A site built from loops and the edge of a helix poses an awkward chemical problem: a binder must cover aromatic and aliphatic side chains while accommodating the lysines and glutamates scattered among them. Here the site belonged to a P-II family nitrogen regulatory protein from Treponema, and the binder was a nanobody. All interfaces were computer models, and effects on binding were predicted from them rather than measured.

Target sequence: MYRIEIISNKSVEEEITGALEENLPHILYTTVPLVYGRGGADRKLGTTTWPETNFVLISYIEDSELPVAKAVIASVKKKFKSEGIKMFAVRAEEL

Starting nanobody: QLQLVESGGGLVQAGGSLRLSCTASGSPLEMGWFRQGPGKEREFVASIFVGDGIIYYVDSVKGRFTISRDNAKNTLYLQMNSLKSEDTAVYYCAAKVYRNGRIEEHWGKGTRVTVSS

The predicted pose of the binder on its target:
């Protein structure tokens, strides 16, 4: 199985969770619904009045589900091209 | 185009209360309040995420200000209690919307709040 981790702009959260639920109807996930982060090359530190806000989604999925999750997030990235959306996967084992 | 109309500003004595309103004409992802005091830069006050209702406040207003939203009326509120002279500012309603492949920020014209000693 894989642990997937999505770190994304908070404003995109509903699109991400909705798309995952639609394409993986039995997906179980946990969110950290509001976190702060330091962005990469496109950050505007000290030049914006609106706080940079993100969320983190963590889910443990079967090996067969990973291609679907990747395709879903790739589609969301395409729709929100200028927003910070990152997905990571590591191999995991429930003990 | 999204339109934001603020109201509820005025003159109030220190320790008093005011309630600001902002009516939006669109479907925002996040709404918030900002303020600009005399000779200062605009600063964030509070926001609410429309989808899940998560609220964020700047530390200086926690426990004194309450942000809320009436979804049916698409109206944002800021209840300001225990007002201090430092809260004197023009208060701006703001929203984030998805438009043309981007998240855009839109701003109202502001409403003035003056807190007298």
């Amino acid at each position: 199985m894989y642990r997937i981790e999505i770190i994304s702009n908070k404003s995109v959260e509903e699109e991400i969770t909705g798309a995952l639920e639609e394409n993986l109807p039995h997906i179980l996930y946990t969110t950290v619904p509001l976190v702060y982060g330091r962005g990469g090359a496109d950050r505007k530190l000290g030049t914006t009045t609106w706080p940079e806000t993100n969320f983190v989604l963590i889910s443990y999925i079967e090996d067969s589900e990973l291609p679907v999750a990747k395709a879903v997030i790739a589609s969301v990235k395409k729709k929100f091209k200028s927003e910070g959306i990152k997905m990571f996967a590591v191999r995991a084992e429930e003990l | 185009q999204l339109q934001l109309v603020e109201s509820g500003g005025g003159l109030v004595q220190a320790g008093g209360s005011l309630r600001l309103s902002c009516t939006a004409s669109g479907s925002p992802l996040e709404m918030g309040w900002f303020r600009q005091g005399p000779g200062k830069e605009r600063e964030f006050v509070a926001s609410i995420f429309v989808g899940d209702g998560i609220i964020y406040y700047v530390d200086s207003v926690k426990g004194r200000f309450t942000i809320s939203r009436d979804n049916a009326k698409n109206t944002l509120y800021l209840q300001m209690n225990s007002l201090k002279s430092e809260d004197t500012a023009v208060y701006y309603c703001a929203a984030k919307v998805y438009r043309n492949g981007r998240i855009e920020e839109h701003w109202g014209k502001g409403t003035r709040v003056t807190v007298s000693s």

Numbering runs sequentially along each chain, without an antibody scheme, and residues belong to the nanobody unless assigned to the target. Initially, Glu30, Phe34, Ala94, Lys96 and Glu105 surrounded target Trp50. Phe49 and Ile54 lay against target Leu34, Asp52 formed a salt bridge with target Lys10, and Tyr98 and Ile103 met target Phe80. Each mutant was compared with the reference, meaning the best design up to that point.

The mutant p.Gly51Tyr + p.Tyr98Phe was a better predicted binder. Gly51 had only grazed target Glu14, whereas tyrosine lay against target Glu13 and Glu14 and hydrogen-bonded to target Thr17. Phe98 gave up a hydrogen bond to the backbone of target Lys79 but kept its ring against that residue and target Phe80. The added helix contacts plausibly outweighed the loss, although neither replacement was tested alone. This mutant became the reference.

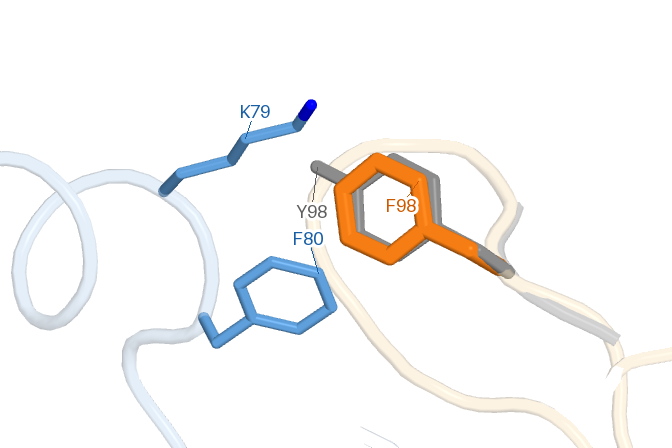
The p.Tyr98Phe replacement, with the old side chain gray, the new one orange, and target Lys79 and Phe80 blue. Throughout, dashed lines are the polar contacts of just the one model drawn; only those that persist from model to model count as bonds in the text.

With p.Lys96Arg + p.Ile103Leu, predicted binding was weaker. Arginine preserved both the positive charge and the contact with target Trp50. Leucine, which branches one carbon farther out than isoleucine, left target Phe80 and Glu83 for target Ser11. That shift was the visible change, though not an established cause, and the pair was discarded.

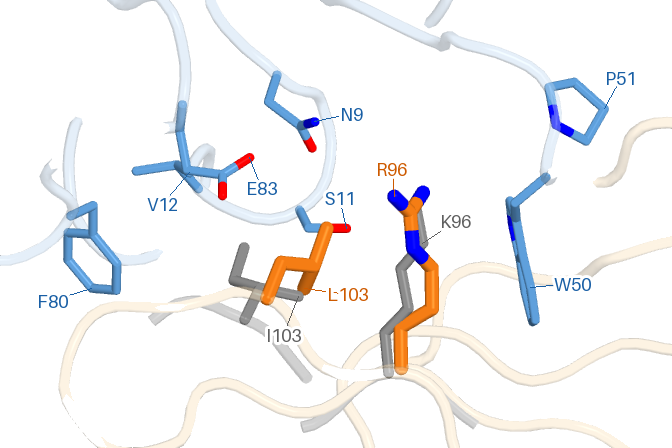
The p.Ile103Leu and p.Lys96Arg replacements with target Ser11, Trp50, Phe80 and Glu83.

The pair p.Pro28Ala + p.Lys96Arg was predicted to destabilize the complex. Neither residue at position 28 touched the target consistently, and Arg96 again rested on target Trp50, so the contacts did not explain the result. Removing proline may have loosened the nanobody loop. The reference stayed as it was.

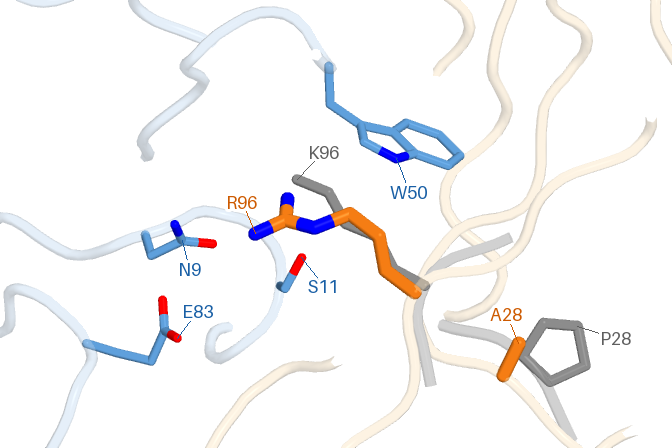
The p.Lys96Arg and p.Pro28Ala replacements with target Asn9, Ser11, Trp50 and Glu83.

In p.Phe49Trp + p.Ile55Thr + p.Ile103Leu, the modelled interface deteriorated. The larger ring at 49 kept target Lys10 but exchanged target Leu34 and Thr53 for Ser11. Leu103 also moved to target Ser11, while position 55 stayed out of steady contact. Phe98 gained target Ser11 and Val12, and Glu105 hydrogen-bonded to target Trp50, but Tyr51 lost target Glu13 and Thr17, and Ile54 lost target Leu34. Such scattered changes suggested that the whole nanobody had shifted.

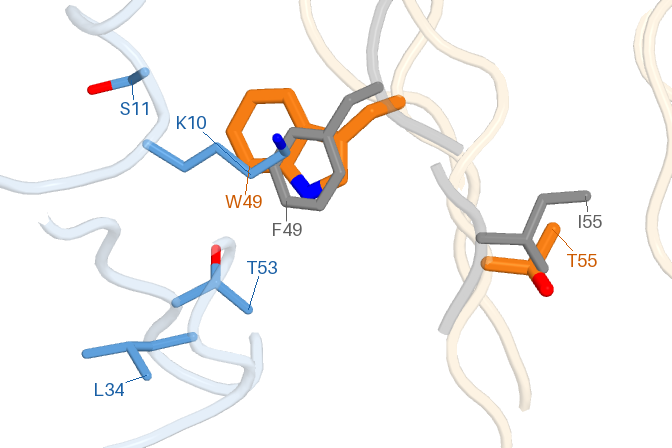
The p.Phe49Trp and p.Ile55Thr replacements with target Lys10, Ser11, Leu34 and Thr53.

Introducing p.Tyr51Gly + p.Phe98Leu + p.Ile103Thr gave a poorer predicted binder. Glycine surrendered the packing and hydrogen bond on the target helix, and Leu98 reached target Phe80 but no longer Lys79. Thr103 traded packing against target Phe80 and Glu83 for a backbone hydrogen bond with the latter. All three side chains had shrunk, and the new bond apparently could not repay the lost surface.

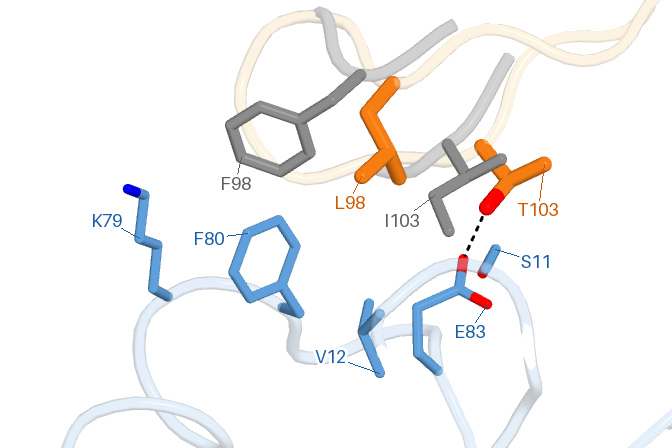
The p.Ile103Thr and p.Phe98Leu replacements with target Lys79, Phe80 and Glu83.

For p.Glu30Lys + p.Tyr51Trp + p.Ala94Leu + p.Arg102Gln, the modelled interaction became much weaker. The mutant could not be placed reliably, so its contacts were unknown. In the reference, Glu30 and Ala94 bordered target Trp50, Tyr51 lay on the helix, and Arg102 brushed target Ser82. Reversed charge or added bulk around the target's tryptophan could have been responsible, as could losing the tyrosine hydroxyl.

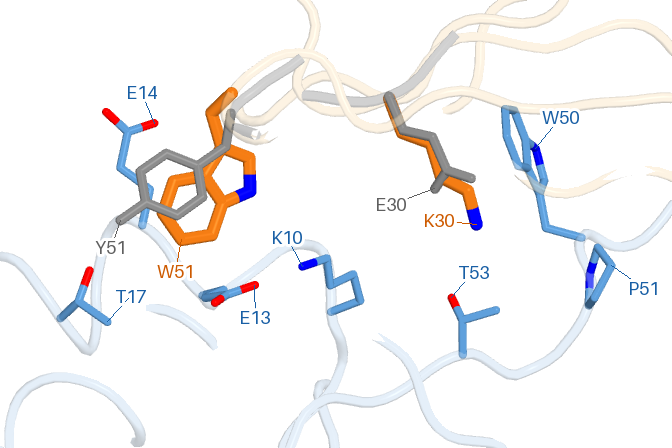
The p.Tyr51Trp and p.Glu30Lys replacements, laid onto the reference pose, with target Glu13, Glu14, Thr17 and Trp50.

The mutant p.Phe49Trp + p.Tyr51Gly + p.Ile54Val + p.Arg102Val had weaker predicted binding. Trp49 again abandoned target Leu34 and Thr53 for Ser11. Gly51 lost the helix, Val54 lost target Pro33 and Leu34, and Val102 lost a marginal contact with target Ser82. Tyr56 also parted from target Tyr36, and Ile103 from target Phe80. With losses so widespread, no single replacement could be blamed.

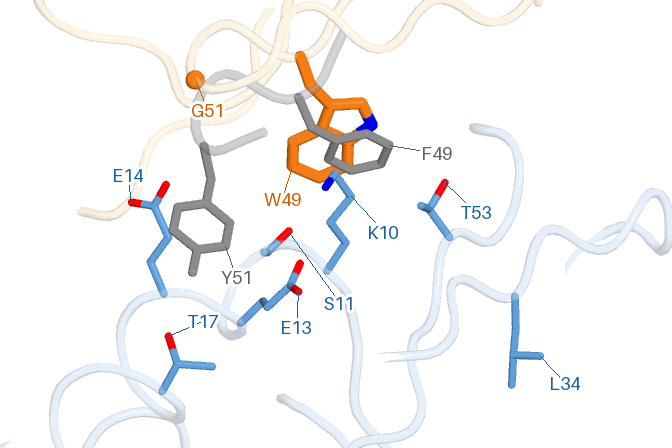
The p.Phe49Trp and p.Tyr51Gly replacements with target Lys10, Glu14, Thr17, Leu34 and Thr53.

With p.Leu29Val + p.Ile55Thr + p.Tyr56Met, the modelled interface improved. Tyr56 had touched target Tyr36 and Pro51, whereas methionine settled against target Leu34, Tyr36 and Thr53. Position 29 still grazed target Ser11, and 55 still had no steady partner. Elsewhere, Phe98 exchanged target Lys79 for Ser11 and Val12, and Ile103 left target Phe80. Flexible methionine may have fitted its patch better than a rigid ring, but its effect was not isolated. All three replacements entered the reference.

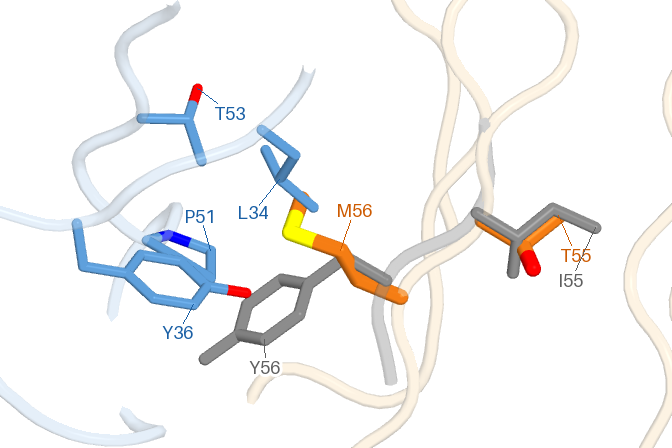
The p.Tyr56Met and p.Ile55Thr replacements with target Leu34, Tyr36, Pro51 and Thr53.

The pair p.Glu30Met + p.Glu105Ile made a much poorer predicted binder. Both new side chains lay against target Trp50, as the glutamates had, and Phe49 lost target Leu34. These modest changes did not account for so large an effect. One inference was that the carboxylates had supplied favorable electrostatics: an aromatic partner does not necessarily call for wholly nonpolar surroundings.

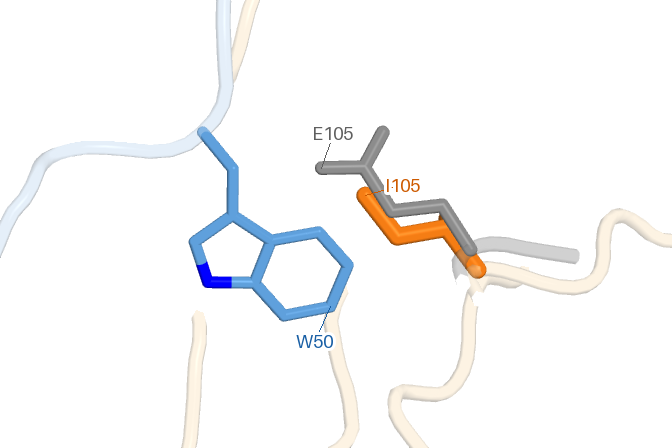
The p.Glu105Ile replacement beside target Trp50.

Together, p.Gly32Asp + p.Phe49Pro + p.Tyr51Asn + p.Glu105Asp were predicted to destabilize the complex severely, and no dependable arrangement emerged. Previously, Gly32 had skimmed target Trp50 and Glu105 had leaned on it, while Phe49 covered target Lys10, Leu34 and Thr53 and Tyr51 covered the helix. Removing both rings was a plausible cause, as was putting a charged side chain where glycine had none.

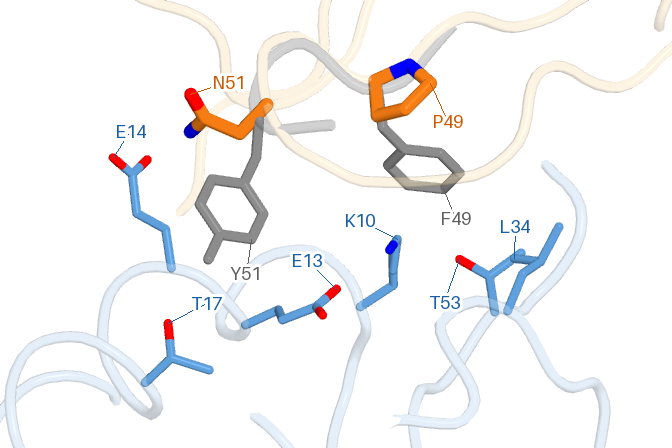
The p.Phe49Pro and p.Tyr51Asn replacements, laid onto the reference pose, with target Lys10, Glu13, Thr17 and Leu34.

For p.Ile54Val + p.Lys96Arg + p.Val97Ala + p.Glu105Asp, the modelled interaction became stronger. Where Glu105 had simply rested against target Trp50, the shorter aspartate hydrogen-bonded to it, and Arg96 maintained its position's contact with that tryptophan. Val54 kept target Leu34 and swapped Pro33 for Lys10, Phe49 lost target Leu34, and position 97 remained without steady contact. A carboxylate is a good acceptor for an indole NH, so the new bond may have helped. All four were carried forward, including the arginine seen in two discarded mutants.

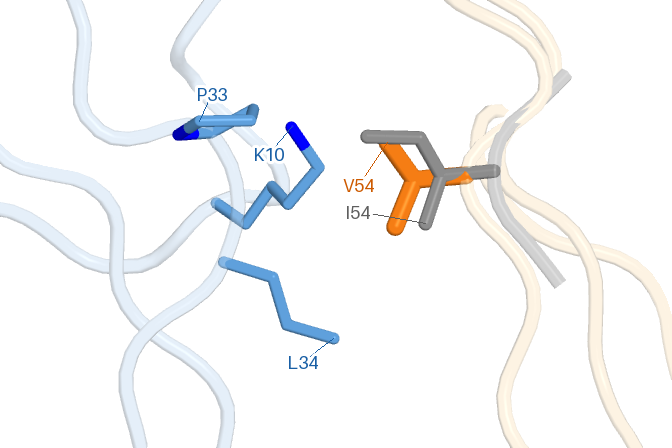
The p.Ile54Val replacement with target Lys10, Pro33 and Leu34.

With p.Gly32Asp + p.Gly101Ala, predicted binding was far weaker, and the nanobody's placement became uncertain. Gly32 had sat at the edge of target Trp50, and Gly101 had shared a main-chain hydrogen bond with target Lys81. Glycine allows tight spacing and unusual backbone angles, so either replacement could have disrupted the fit. Both were dropped.

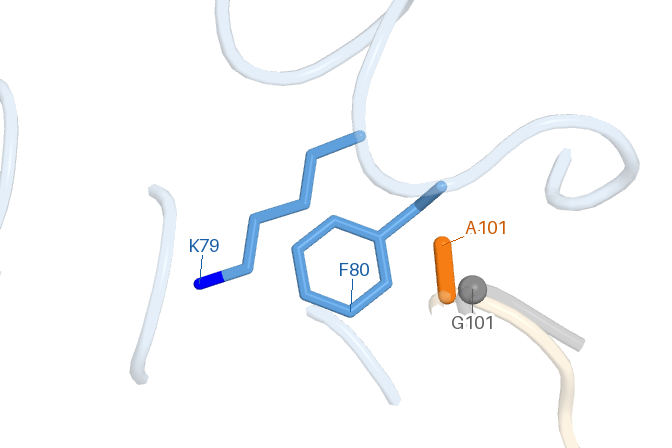
The p.Gly101Ala replacement, laid onto the reference pose, with target Lys79 and Phe80.

In p.Val29His + p.Phe49Tyr + p.Asn100Tyr, the modelled interface deteriorated sharply. Tyr49 kept target Lys10 but hydrogen-bonded to target Thr53 instead of packing against it. His29, like valine, only grazed target Ser11, and Tyr100 lost a faint contact with target Lys81. Phe34 gained target Thr48, while Phe98 lost target Glu83. Stripping water from the new hydroxyl may have cost more than its bond returned, though the contacts offered no clear explanation.

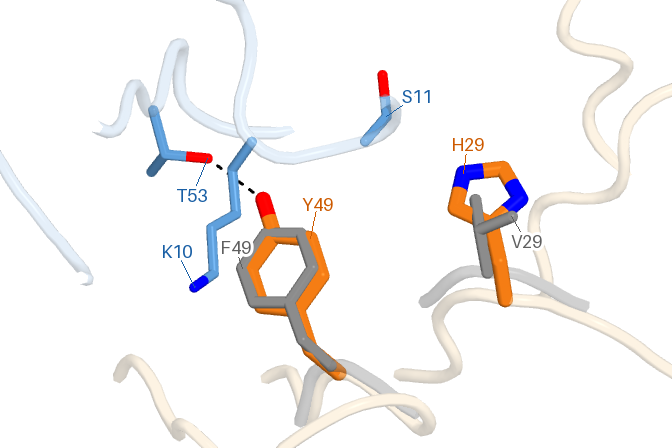
The p.Phe49Tyr and p.Val29His replacements with target Lys10, Ser11 and Thr53.

The mutant p.Asp52Glu + p.Val54Leu + p.Asn100Gln + p.Ile103Trp was a far poorer predicted binder. Glu52 retained the salt bridge to target Lys10 and the nearby like charge of target Glu13, Leu54 kept valine's partners, and Gln100 slipped away from target Lys81. Where isoleucine had made only light contact, Trp103 pressed against target Ser11, Phe80 and Glu83, hydrogen-bonding to the last. Val29 closed on target Ser11, but Phe98 lost target Ser11, Val12 and Glu83 while regaining Lys79. The bulky indole may therefore have gained contacts at its neighbor's expense.

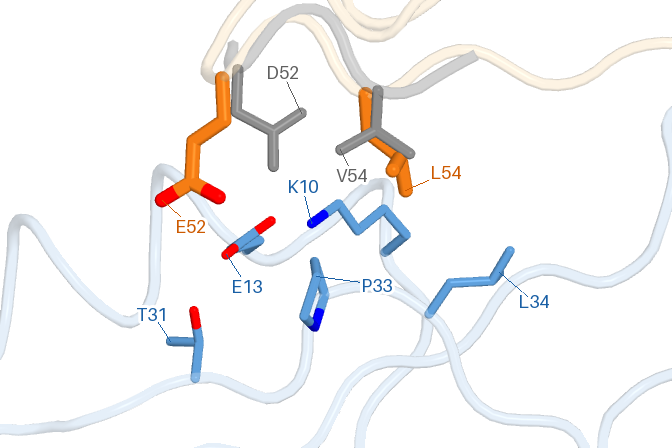
The p.Asp52Glu and p.Val54Leu replacements with target Lys10, Glu13, Pro33 and Leu34.

Introducing p.Asp52Gln + p.Ala94Ile + p.Arg96Tyr + p.Gly101Trp greatly weakened the modelled interaction and left no trustworthy placement. Glutamine removed the charge that had paired with target Lys10, positions 94 and 96 had both flanked target Trp50, and tryptophan replaced the glycine bonded to target Lys81. Lost charge pairing, crowding and backbone strain were all possible causes.

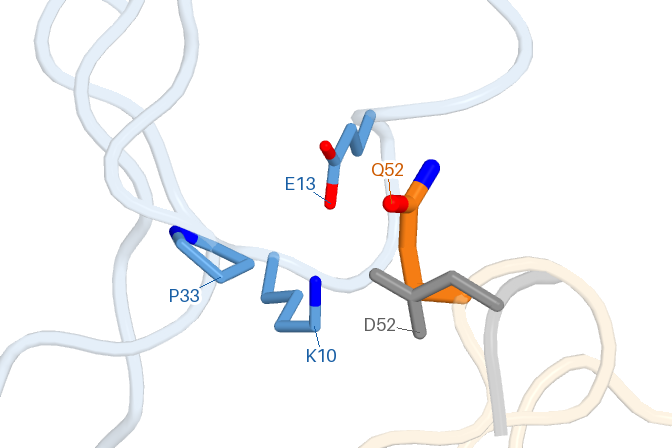
The p.Asp52Gln replacement, laid onto the reference pose, with target Lys10, Glu13 and Pro33.

The combination p.Glu30Asp + p.Phe49Gly + p.Tyr51Phe + p.Ala95Ser was predicted to destabilize the complex greatly, again without a reliable geometry. Glycine deleted the ring that had covered target Lys10 and Thr53, and Phe51 lacked the hydroxyl suited to bonding with target Thr17. Glu30 had lain against target Trp50 and Ala95 had brushed it, so those milder replacements could also have contributed.

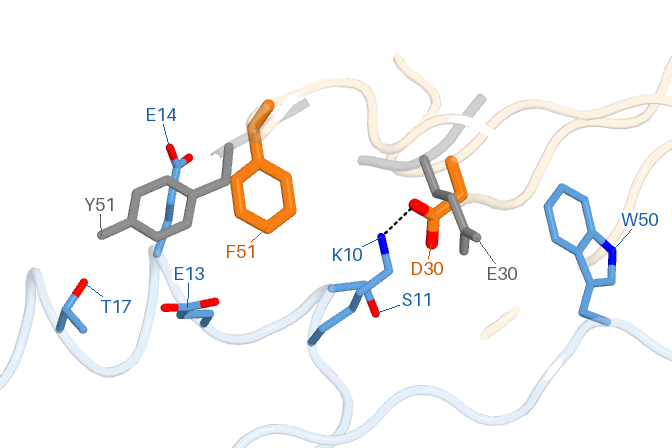
The p.Tyr51Phe and p.Glu30Asp replacements with target Glu13, Glu14, Thr17 and Trp50.

With p.Val29Lys + p.Glu30Ala + p.Met31Phe + p.Tyr51Lys, predicted binding was much weaker. Lys29 gained a salt bridge to target Glu14, and Ile103 gained packing against target Glu83. However, Lys51 kept only target Glu14, losing Glu13 and Thr17, while Ala30 scarcely reached target Trp50 and position 31 remained marginal there. Complementary charge apparently did not make up for the lost packing and hydrogen bond.

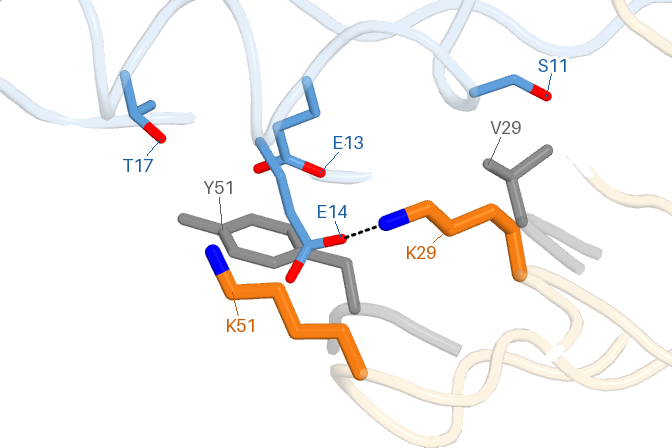
The p.Tyr51Lys and p.Val29Lys replacements with target Ser11, Glu13, Glu14 and Thr17.

The best design overall therefore carried p.Leu29Val + p.Gly51Tyr + p.Ile54Val + p.Ile55Thr + p.Tyr56Met + p.Lys96Arg + p.Val97Ala + p.Tyr98Phe + p.Glu105Asp. It was a far better predicted binder than the starting nanobody, with an interface modelled at moderate confidence.

Final nanobody: QLQLVESGGGLVQAGGSLRLSCTASGSPVEMGWFRQGPGKEREFVASIFVYDGVTMYVDSVKGRFTISRDNAKNTLYLQMNSLKSEDTAVYYCAARAFRNGRIEDHWGKGTRVTVSS

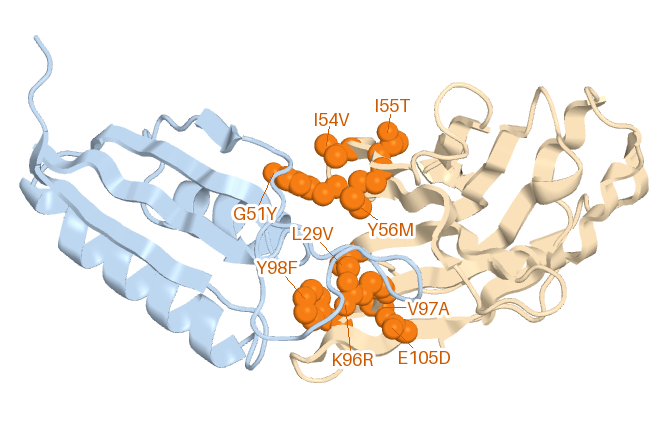
The final complex, with the target pale blue, the nanobody pale orange, and side chains that differ from the start as orange spheres.

Because replacements always came in groups, the preferences of single positions remained inferences. Around target Trp50, the predictions favored a mixed lining: aromatic Phe34, small residues at 32, 47 and 94, a long basic side chain at 96, and acids at 30 and 105, with Asp105 accepting a hydrogen bond. Near target Lys10 and the adjoining helix, they favored phenylalanine at 49, aspartate at 52, and a tyrosine at 51 able to reach target Thr17. Compact Val54 and flexible Met56 suited the patch around target Leu34, while Phe98 covered target Val12 and Phe80, and Gly101 met the backbone of target Lys81. The predictions disfavored combinations that replaced the rings at 49 or 51, put side chains at 32 or 101, added bulk at 94 or 103, or removed the acids beside the target's tryptophan.